# Mutating a nanobody against an acyl carrier protein

The serine of an Asp-Ser-Leu motif is where acyl carrier proteins typically hold their phosphopantetheine arm. The target here, the acyl carrier protein of Stutzerimonas nitrititolerans, offered that serine within a largely helical site of hydrophobic and acidic side chains. The binder was a 119-residue nanobody. All structures and outcomes described here were computed, not measured.

Target sequence: MAIVTSQEIKNAFLKANVDFDINTLKADVAFREQGVDSLDFATLLLSIEEAFGVSIPDDKMESLQTIDQICSFVVEHTA

Starting nanobody: QVQLVESGGGLVQAGGSLRLSCAASGSDFSILISGWYRQAPGKQRELVATIDNRGRINYADSVKGRFTISRDNAKNTVYLQMNSLKPEDTAVYYCRHFVVSGDRLRFYWGQGTQVTVSS

Predicted complex (target, then binder):
Amino acid sequence: MAIVTSQEIKNAFLKANVDFDINTLKADVAFREQGVDSLDFATLLLSIEEAFGVSIPDDKMESLQTIDQICSFVVEHTA
Amino acid sequence: QVQLVESGGGLVQAGGSLRLSCAASGSDFSILISGWYRQAPGKQRELVATIDNRGRINYADSVKGRFTISRDNAKNTVYLQMNSLKPEDTAVYYCRHFVVSGDRLRFYWGQGTQVTVSS
Repeated sequence: MAIVTSQEIKNAFLKANVDFDINTLKADVAFREQGVDSLDFATLLLSIEEAFGVSIPDDKMESLQTIDQICSFVVEHTA
Repeated sequence: QVQLVESGGGLVQAGGSLRLSCAASGSDFSILISGWYRQAPGKQRELVATIDNRGRINYADSVKGRFTISRDNAKNTVYLQMNSLKPEDTAVYYCRHFVVSGDRLRFYWGQGTQVTVSS
């Protein structure tokens, strides 16, 4: 079973065109609580789809509010 | 709530051009990111280009310099100008919009439009 780390998620985010420093993100804090706006949030999710070859369902987008939650989603959907 | 209408696909000779359009309609939404994806038979869907509401643009390496994405915010429409088309560009092209409606993030896919490039 593959494990996807917070750093691997952050590495995928580095390809995103966002207006903040990816390295300031805490893995267990909601993106909105760290000042990530809706545009940058959508941009981060898009970068995850592209980096890991996954499709995020519309009804899951609002539930992926932390890096840790994204890690879990990617592991579950890349087997 | 939001409906996407794609147009502009078709059959074209190699070296030719096509312009794809994707108009979004509905009420009480704002588009954050617009994108074009494509899927050739037997292949995974791939991202072609994106443009966001601050004008930030990305292209897949395979289309850089040949394709241009643009959007008209007043019409909620995204365009893909495809120049110097190659047979390898043959695919179903899908538009995608990421939107905010109320305080919720949503996305919508178009139905797809076929682009066929003959040699």

Residues are numbered sequentially along each chain, not by an antibody scheme. Every mutation was in the nanobody, and each round began from the running best, initially the starting design.

## Round 1: Leu32Tyr, Arg54Tyr, Arg56Leu and Asn58Thr

Leu32 in CDR1 rested on target Ser38 and Leu39. In CDR2, Arg54 formed salt bridges with target Asp19 and Asp37, Arg56 paired with target Asp19 and Asp40, and Asn58 grazed target Asn17. The variant was predicted to be a far weaker binder and could not be placed reliably. Removing both arginines from an acidic patch was a plausible cause, though not an isolated one.

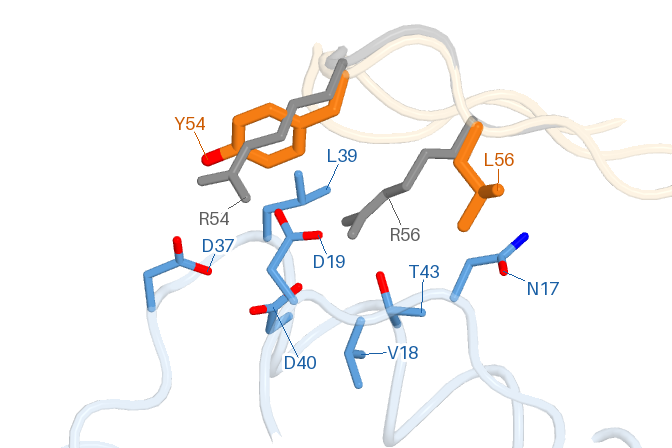
Arg56Leu and Arg54Tyr, laid onto the earlier pose near target Asp19, Asp37 and Asp40, with old side chains gray, new ones orange and target residues blue. Dashes in these pictures mark polar contacts in a single prediction; the description keeps to bonds found in a majority of the models.

## Round 2: Asp52Ala and Phe107Tyr

Asp52 in CDR2 touched target Leu39, while Phe107 in CDR3 lay across target Ile56, Pro57, Asp58 and Met61. Predicted affinity diminished. Ala52 still met Leu39. Tyr107 hydrogen-bonded to the Ile56 backbone but lost the Pro57 contact and the backbone bond to Asp58, perhaps a poor exchange.

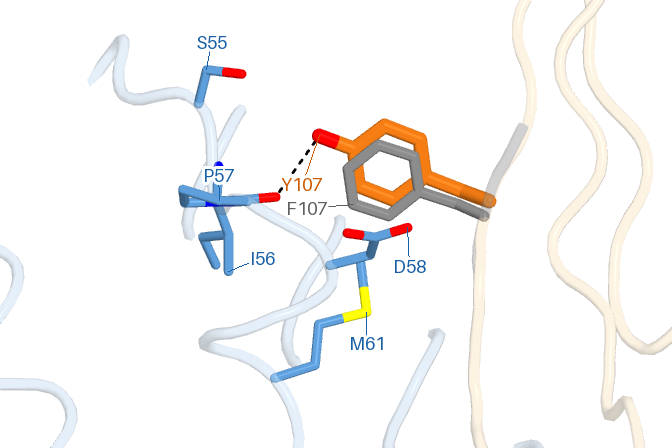
Phe107Tyr beside target Ile56, Pro57, Asp58 and Met61.

## Round 3: Ile33Tyr, Asp52Val, Ile57Leu and Arg104Asn

Ile33 in CDR1 nestled against target Leu39, Ala42 and Thr43, and Asp52 also met Leu39. Binder Ile57 had no steady partner, and Arg104 in CDR3 skimmed target Glu62. Modelled binding got much worse, and no dependable pose emerged. Tyrosine may have been too bulky for position 33.

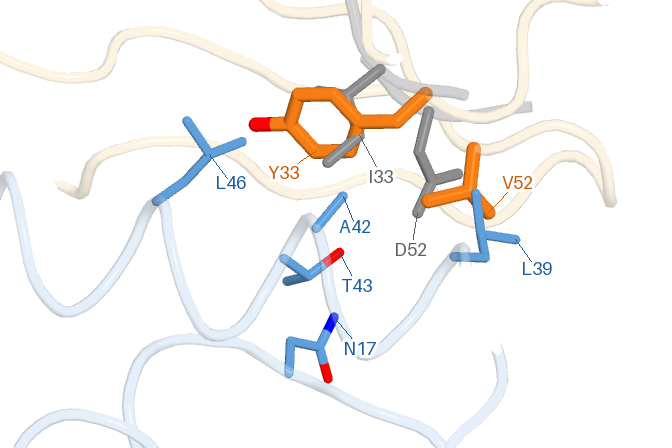
Ile33Tyr and Asp52Val near target Leu39, Ala42 and Thr43.

## Round 4: Ile33Ser, Arg54Asn, Leu105Trp and Phe107Tyr

Ile33, Arg54 and Phe107 held their original contacts, and Leu105 in CDR3 sat against target Phe41, Ala42 and Met61. This variant was expected to bind far more weakly, and its placement was uncertain. Lost hydrophobic surface at 33, lost charge at 54 and added bulk at 105 could each have contributed.

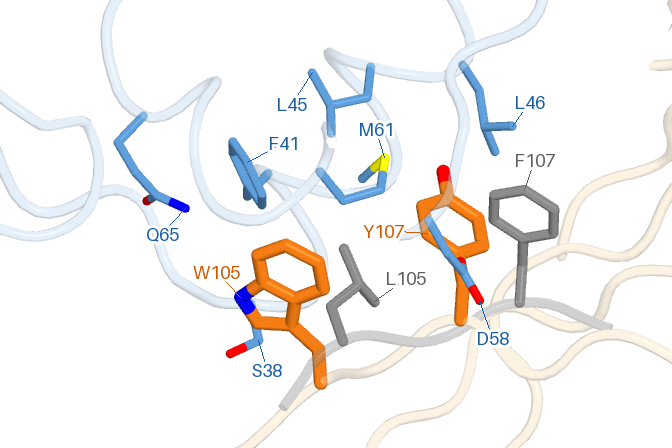
Leu105Trp and Phe107Tyr near target Phe41, Asp58 and Met61.

## Round 5: Leu32Tyr and Asp52Asn

Both original residues touched target Leu39, and Leu32 also reached target Ser38. Computed affinity fell. The new side chains kept those partners, but binder Arg56 lost its salt bridge to target Asp40, and Arg106 lost its packing against target Asp58. The harm may therefore have been indirect.

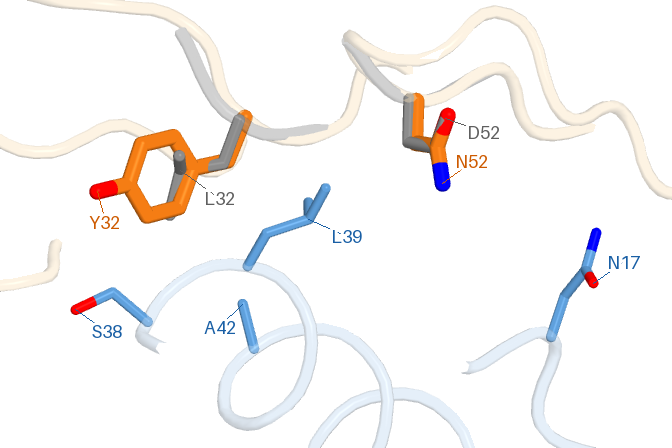
Leu32Tyr and Asp52Asn beside target Ser38 and Leu39.

## Round 6: Arg106Lys and Phe107Leu

Arg106 in CDR3 formed a salt bridge with target Asp58, and Phe107 covered the surface around it. Predicted binding stayed about where it was, and the running best was kept. Lys106 only brushed Asp58, while Leu107 retained the backbone hydrogen bond to Asp58 and contact with target Met61. Neither the salt bridge nor the ring seemed essential.

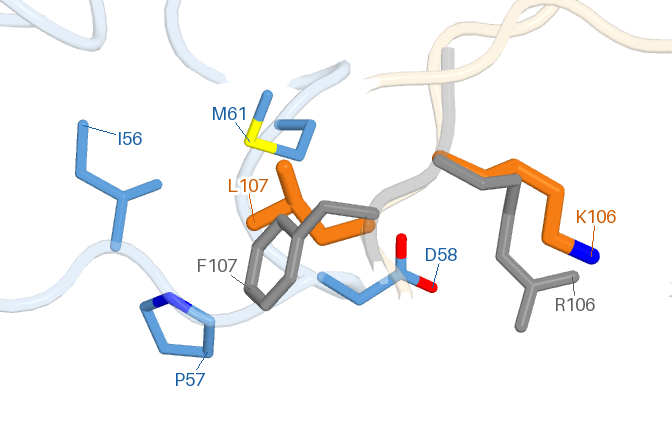
Phe107Leu and Arg106Lys near target Asp58 and Met61.

## Round 7: Ile33Phe, Asp52Ser, Phe98Tyr and Arg106Lys

Ile33 and Asp52 flanked target Leu39, and Arg106 paired with target Asp58. Phe98 in CDR3 contacted target Ala42, Leu46 and Met61. The variant was modelled as a much weaker binder, without a trustworthy pose. A ring at 33 or a hydroxyl in the hydrophobic surroundings of 98 may have fitted poorly.

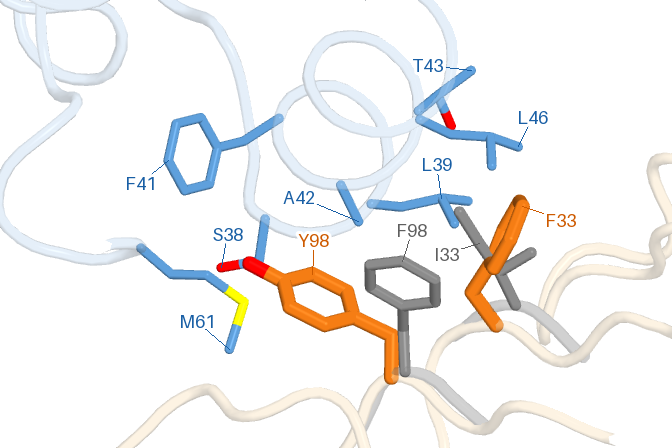
Ile33Phe and Phe98Tyr near target Leu39, Ala42, Leu46 and Met61.

## Round 8: Leu32Ile and Leu105Ile

Leu32 touched target Ser38 and Leu39. Leu105 met target Phe41, Ala42 and Met61, with a backbone hydrogen bond to target Glu62. Predicted affinity improved, and this variant became the running best.

Ile32 kept only Leu39, while Ile105 exchanged Ala42 for Ser38. Isoleucine has the same volume as leucine but branches closer to the backbone, so the gain probably reflected shape.

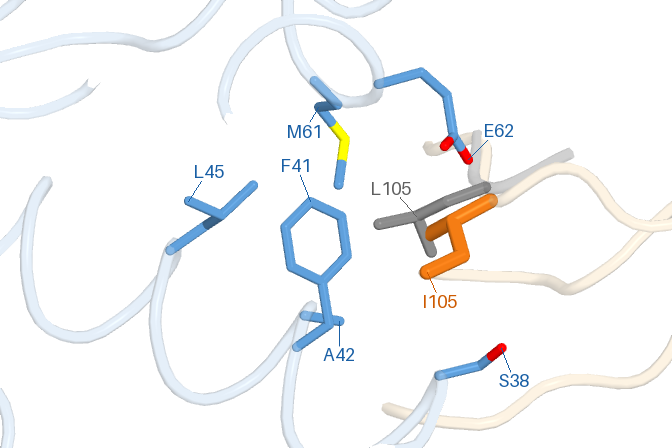
Leu105Ile among target Ser38, Phe41, Ala42 and Met61.

## Round 9: Phe98Trp and Phe107Thr

Phe98 now touched target Leu46 and Met61, and Phe107 still spanned target Ile56, Pro57, Asp58 and Met61. Modelled binding got better, and both mutations were carried forward.

Trp98 additionally reached target Ala42 and Leu45. Thr107 gave up the ring's packing but kept the backbone bond to Asp58 and added a side-chain hydrogen bond to it. Binder Ile105 regained Ala42 while losing its bond to target Glu62. The larger indole plausibly filled the hydrophobic patch better, although threonine may have shared the credit.

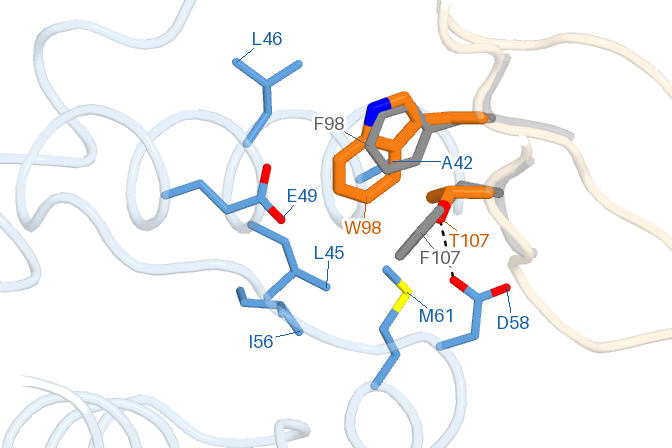
Phe98Trp and Phe107Thr near target Leu45, Leu46, Asp58 and Met61.

## Round 10: Ile33Phe and Arg106Glu

Ile33 lay against target Leu39, Ala42 and Thr43, while Arg106 by now only grazed target Asp58. The variant was predicted to be by far the weaker binder. Phe33 traded Ala42 for target Leu46, and Glu106 remained near Asp58. Both an oversized ring and repulsion between carboxylates were possible causes.

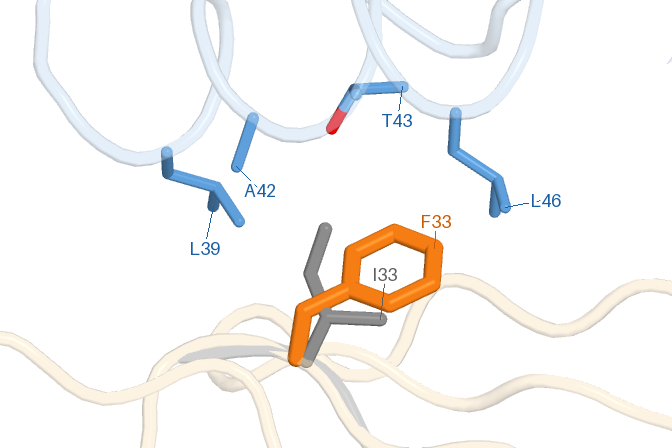
Ile33Phe against target Leu39, Ala42, Thr43 and Leu46.

## Round 11: Asp52Glu and Arg106Ile

Asp52 touched target Leu39, and Arg106 lay at the edge of target Asp58. Expected affinity dropped sharply. Glu52 left Leu39 and only skimmed target Leu46, while Ile106 stayed peripheral. Binder Arg56 lost its salt bridge to target Asp19, and its backbone partner shifted from target Asn17 to Lys15. The longer acid may have displaced CDR2.

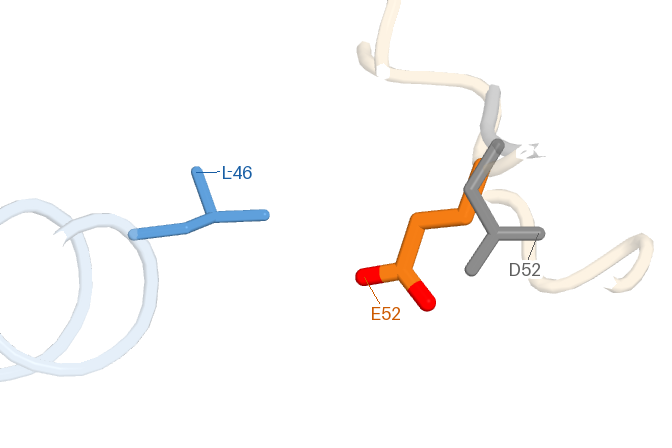
Asp52Glu near target Leu46, with the old binder laid onto the new pose.

## Round 12: Ser34Gln, Asn53Ser, Asn58Thr and Val100Ile

Ser34 in CDR1 had no steady target contact. In CDR2, Asn53 brushed target Leu39 and Asn58 hydrogen-bonded to target Asn17, while Val100 in CDR3 grazed target Ser38. Computed binding got better, making this the running best. Thr58 gave up the hydrogen bond and the other positions stayed peripheral, so their contacts did not explain the gain.

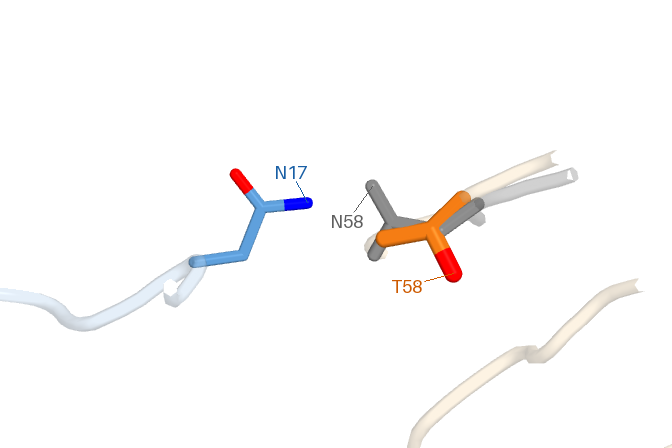
Asn58Thr beside target Asn17.

## Round 13: Arg96Thr, Ile100Leu, Arg104His and Arg106Lys

In CDR3, Arg96 formed a salt bridge with target Glu49, and Arg104 now formed one with target Glu62. Ile100 and Arg106 lightly touched target Ser38 and Asp58, respectively. The variant was expected to be much the weaker binder.

Thr96 had no steady partner, and His104 offered Glu62 only a hydrogen bond. Leu100 settled against Ser38, and Lys106 stayed marginal. The lost salt bridges were likely contributors, though binder Ile32 and Ile33 also shed contacts.

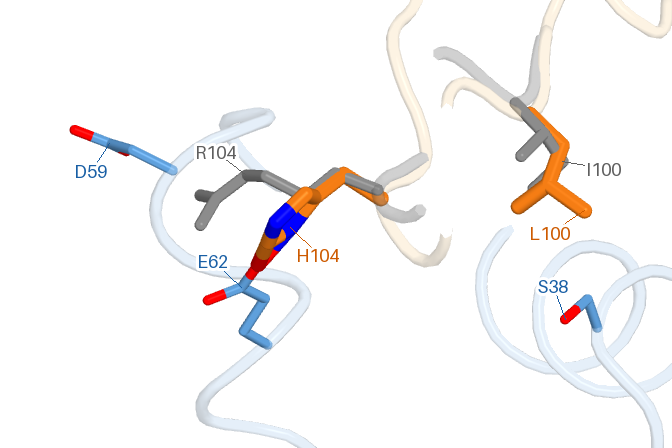
Arg104His and Ile100Leu near target Glu62 and Ser38.

## Round 14: Ile105Leu and Thr107Ser

Ile105 contacted target Phe41, Ala42 and Met61, and Thr107 hydrogen-bonded to target Asp58. Predicted affinity diminished greatly. Leu105 and Ser107 kept the same partners, so the contacts offered no explanation. Both mutations removed a branch next to the backbone, which may have helped hold CDR3 in shape.

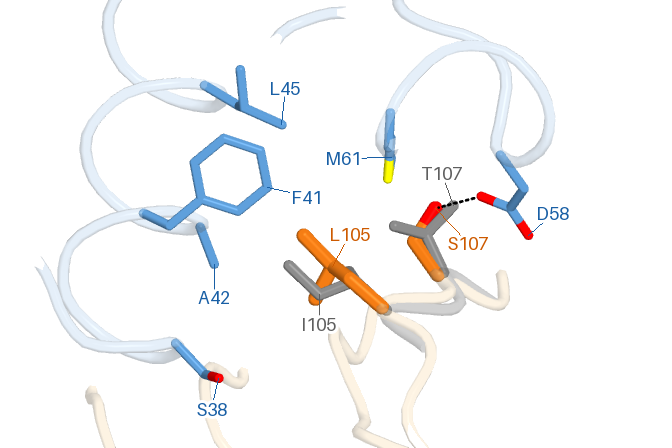
Ile105Leu and Thr107Ser near target Phe41, Ala42, Asp58 and Met61.

## Round 15: Ile57Asp and Thr107Phe

Binder Ile57 skimmed target Asn17, and Thr107 bonded to target Asp58 through both backbone and side chain. Modelled binding got far worse. Asp57 stayed at the margin. Phe107 recovered its old packing but lacked the side-chain hydrogen bond, and binder Ile105 lost target Ala42. That exchange may have hurt, as may the extra negative charge facing an acidic target.

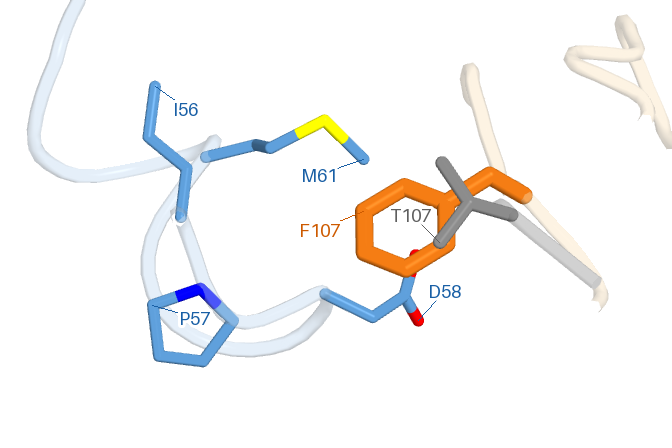
Thr107Phe beside target Ile56, Pro57, Asp58 and Met61.

## Round 16: Ile32Leu and Gly102Asp

Ile32 touched target Leu39, whereas Gly102 in CDR3 had no steady partner. The variant was predicted to be neither clearly stronger nor weaker, and was not kept. Leu32 still met Leu39, and Asp102 found no partner. This tolerance hinted, without proving it, that Ile105 had mattered more than Ile32 in round 8.

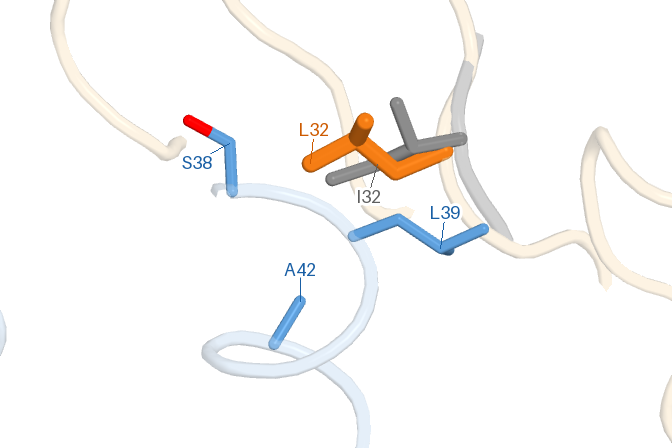
Ile32Leu near target Ser38, Leu39 and Ala42.

## Round 17: Ile32Thr and Ser53Leu

Ile32 rested on target Leu39, which Ser53 only brushed. Computed affinity fell steeply. Thr32 barely reached Leu39 and target Ala42, Leu53 moved against Leu39, and binder Arg104 lost its salt bridge to target Glu62. The new leucine apparently could not compensate for a smaller, more polar residue at 32, or was itself disruptive.

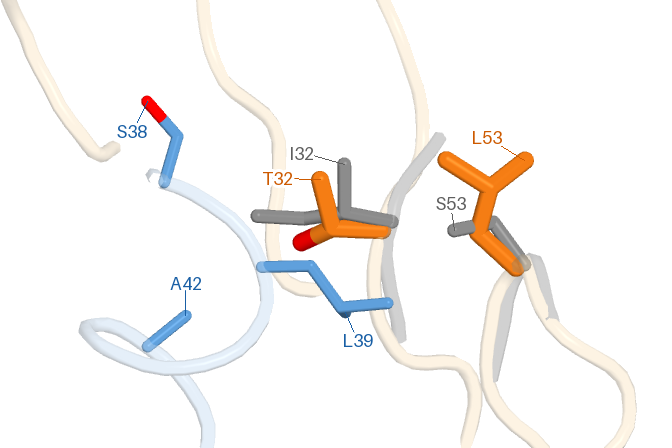
Ile32Thr and Ser53Leu around target Leu39.

## Round 18: Ser30Arg and Ser101Glu

Neither Ser30 in CDR1 nor Ser101 in CDR3 made steady contact with the target. Predicted binding stayed about the same, and the running best was unchanged. Arg30 and Glu101 likewise found no partners, probably explaining why their charges mattered little.

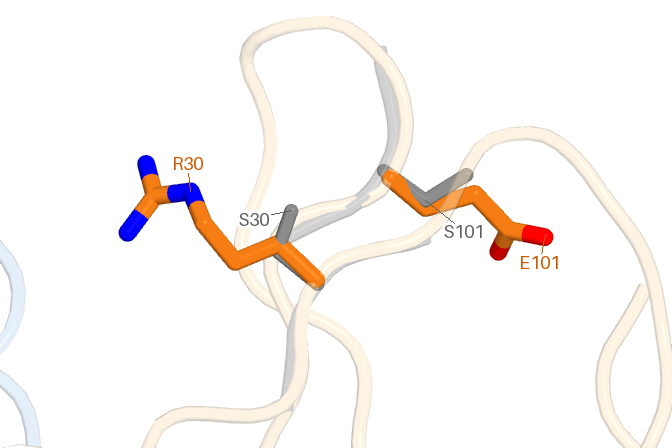
Ser30Arg and Ser101Glu, with no target residue close enough to be drawn.

## The resulting design

The best design came from round 12 and carried Leu32Ile, Ser34Gln, Asn53Ser, Asn58Thr, Phe98Trp, Val100Ile, Leu105Ile and Phe107Thr. It was predicted to bind far better than the starting nanobody, with a confidently modelled interface.

Final nanobody: QVQLVESGGGLVQAGGSLRLSCAASGSDFSIIIQGWYRQAPGKQRELVATIDSRGRITYADSVKGRFTISRDNAKNTVYLQMNSLKPEDTAVYYCRHWVISGDRIRTYWGQGTQVTVSS

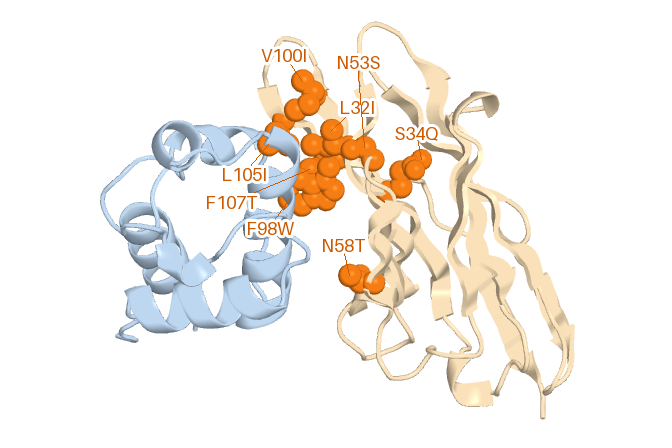
The whole final complex, with the target pale blue, the binder pale orange and side chains that differ from the start as orange spheres.

## What this target wants from a binder

Because mutations were always combined, preferences at single positions remained inferences. The predictions favored a hydrophobic center. Binder Trp98 covered target Ala42, Leu45, Leu46 and Met61, and Ile105 sat against target Phe41, Ala42 and Met61. Around target Leu39, they favored isoleucine at binder position 33, isoleucine or leucine at 32, and the original aspartate at 52.

At the acidic rim, the predictions favored arginines. Binder Arg54 and Arg56 served the cluster of target Asp19, Asp37 and Asp40, Arg96 paired with target Glu49, and Arg104 paired with target Glu62. Binder Thr107 supplied hydrogen bonds to target Asp58, and framework Leu47 lay against target Glu50.

The predictions disfavored variants that removed those arginines, put aromatic rings at 33, replaced Asp52, or exchanged Ile105 and Thr107 together for leucine and serine. New acids near the interface, at binder positions 57 and 106, also accompanied large predicted losses, whereas acids at the noncontacting positions 101 and 102 appeared to be tolerated.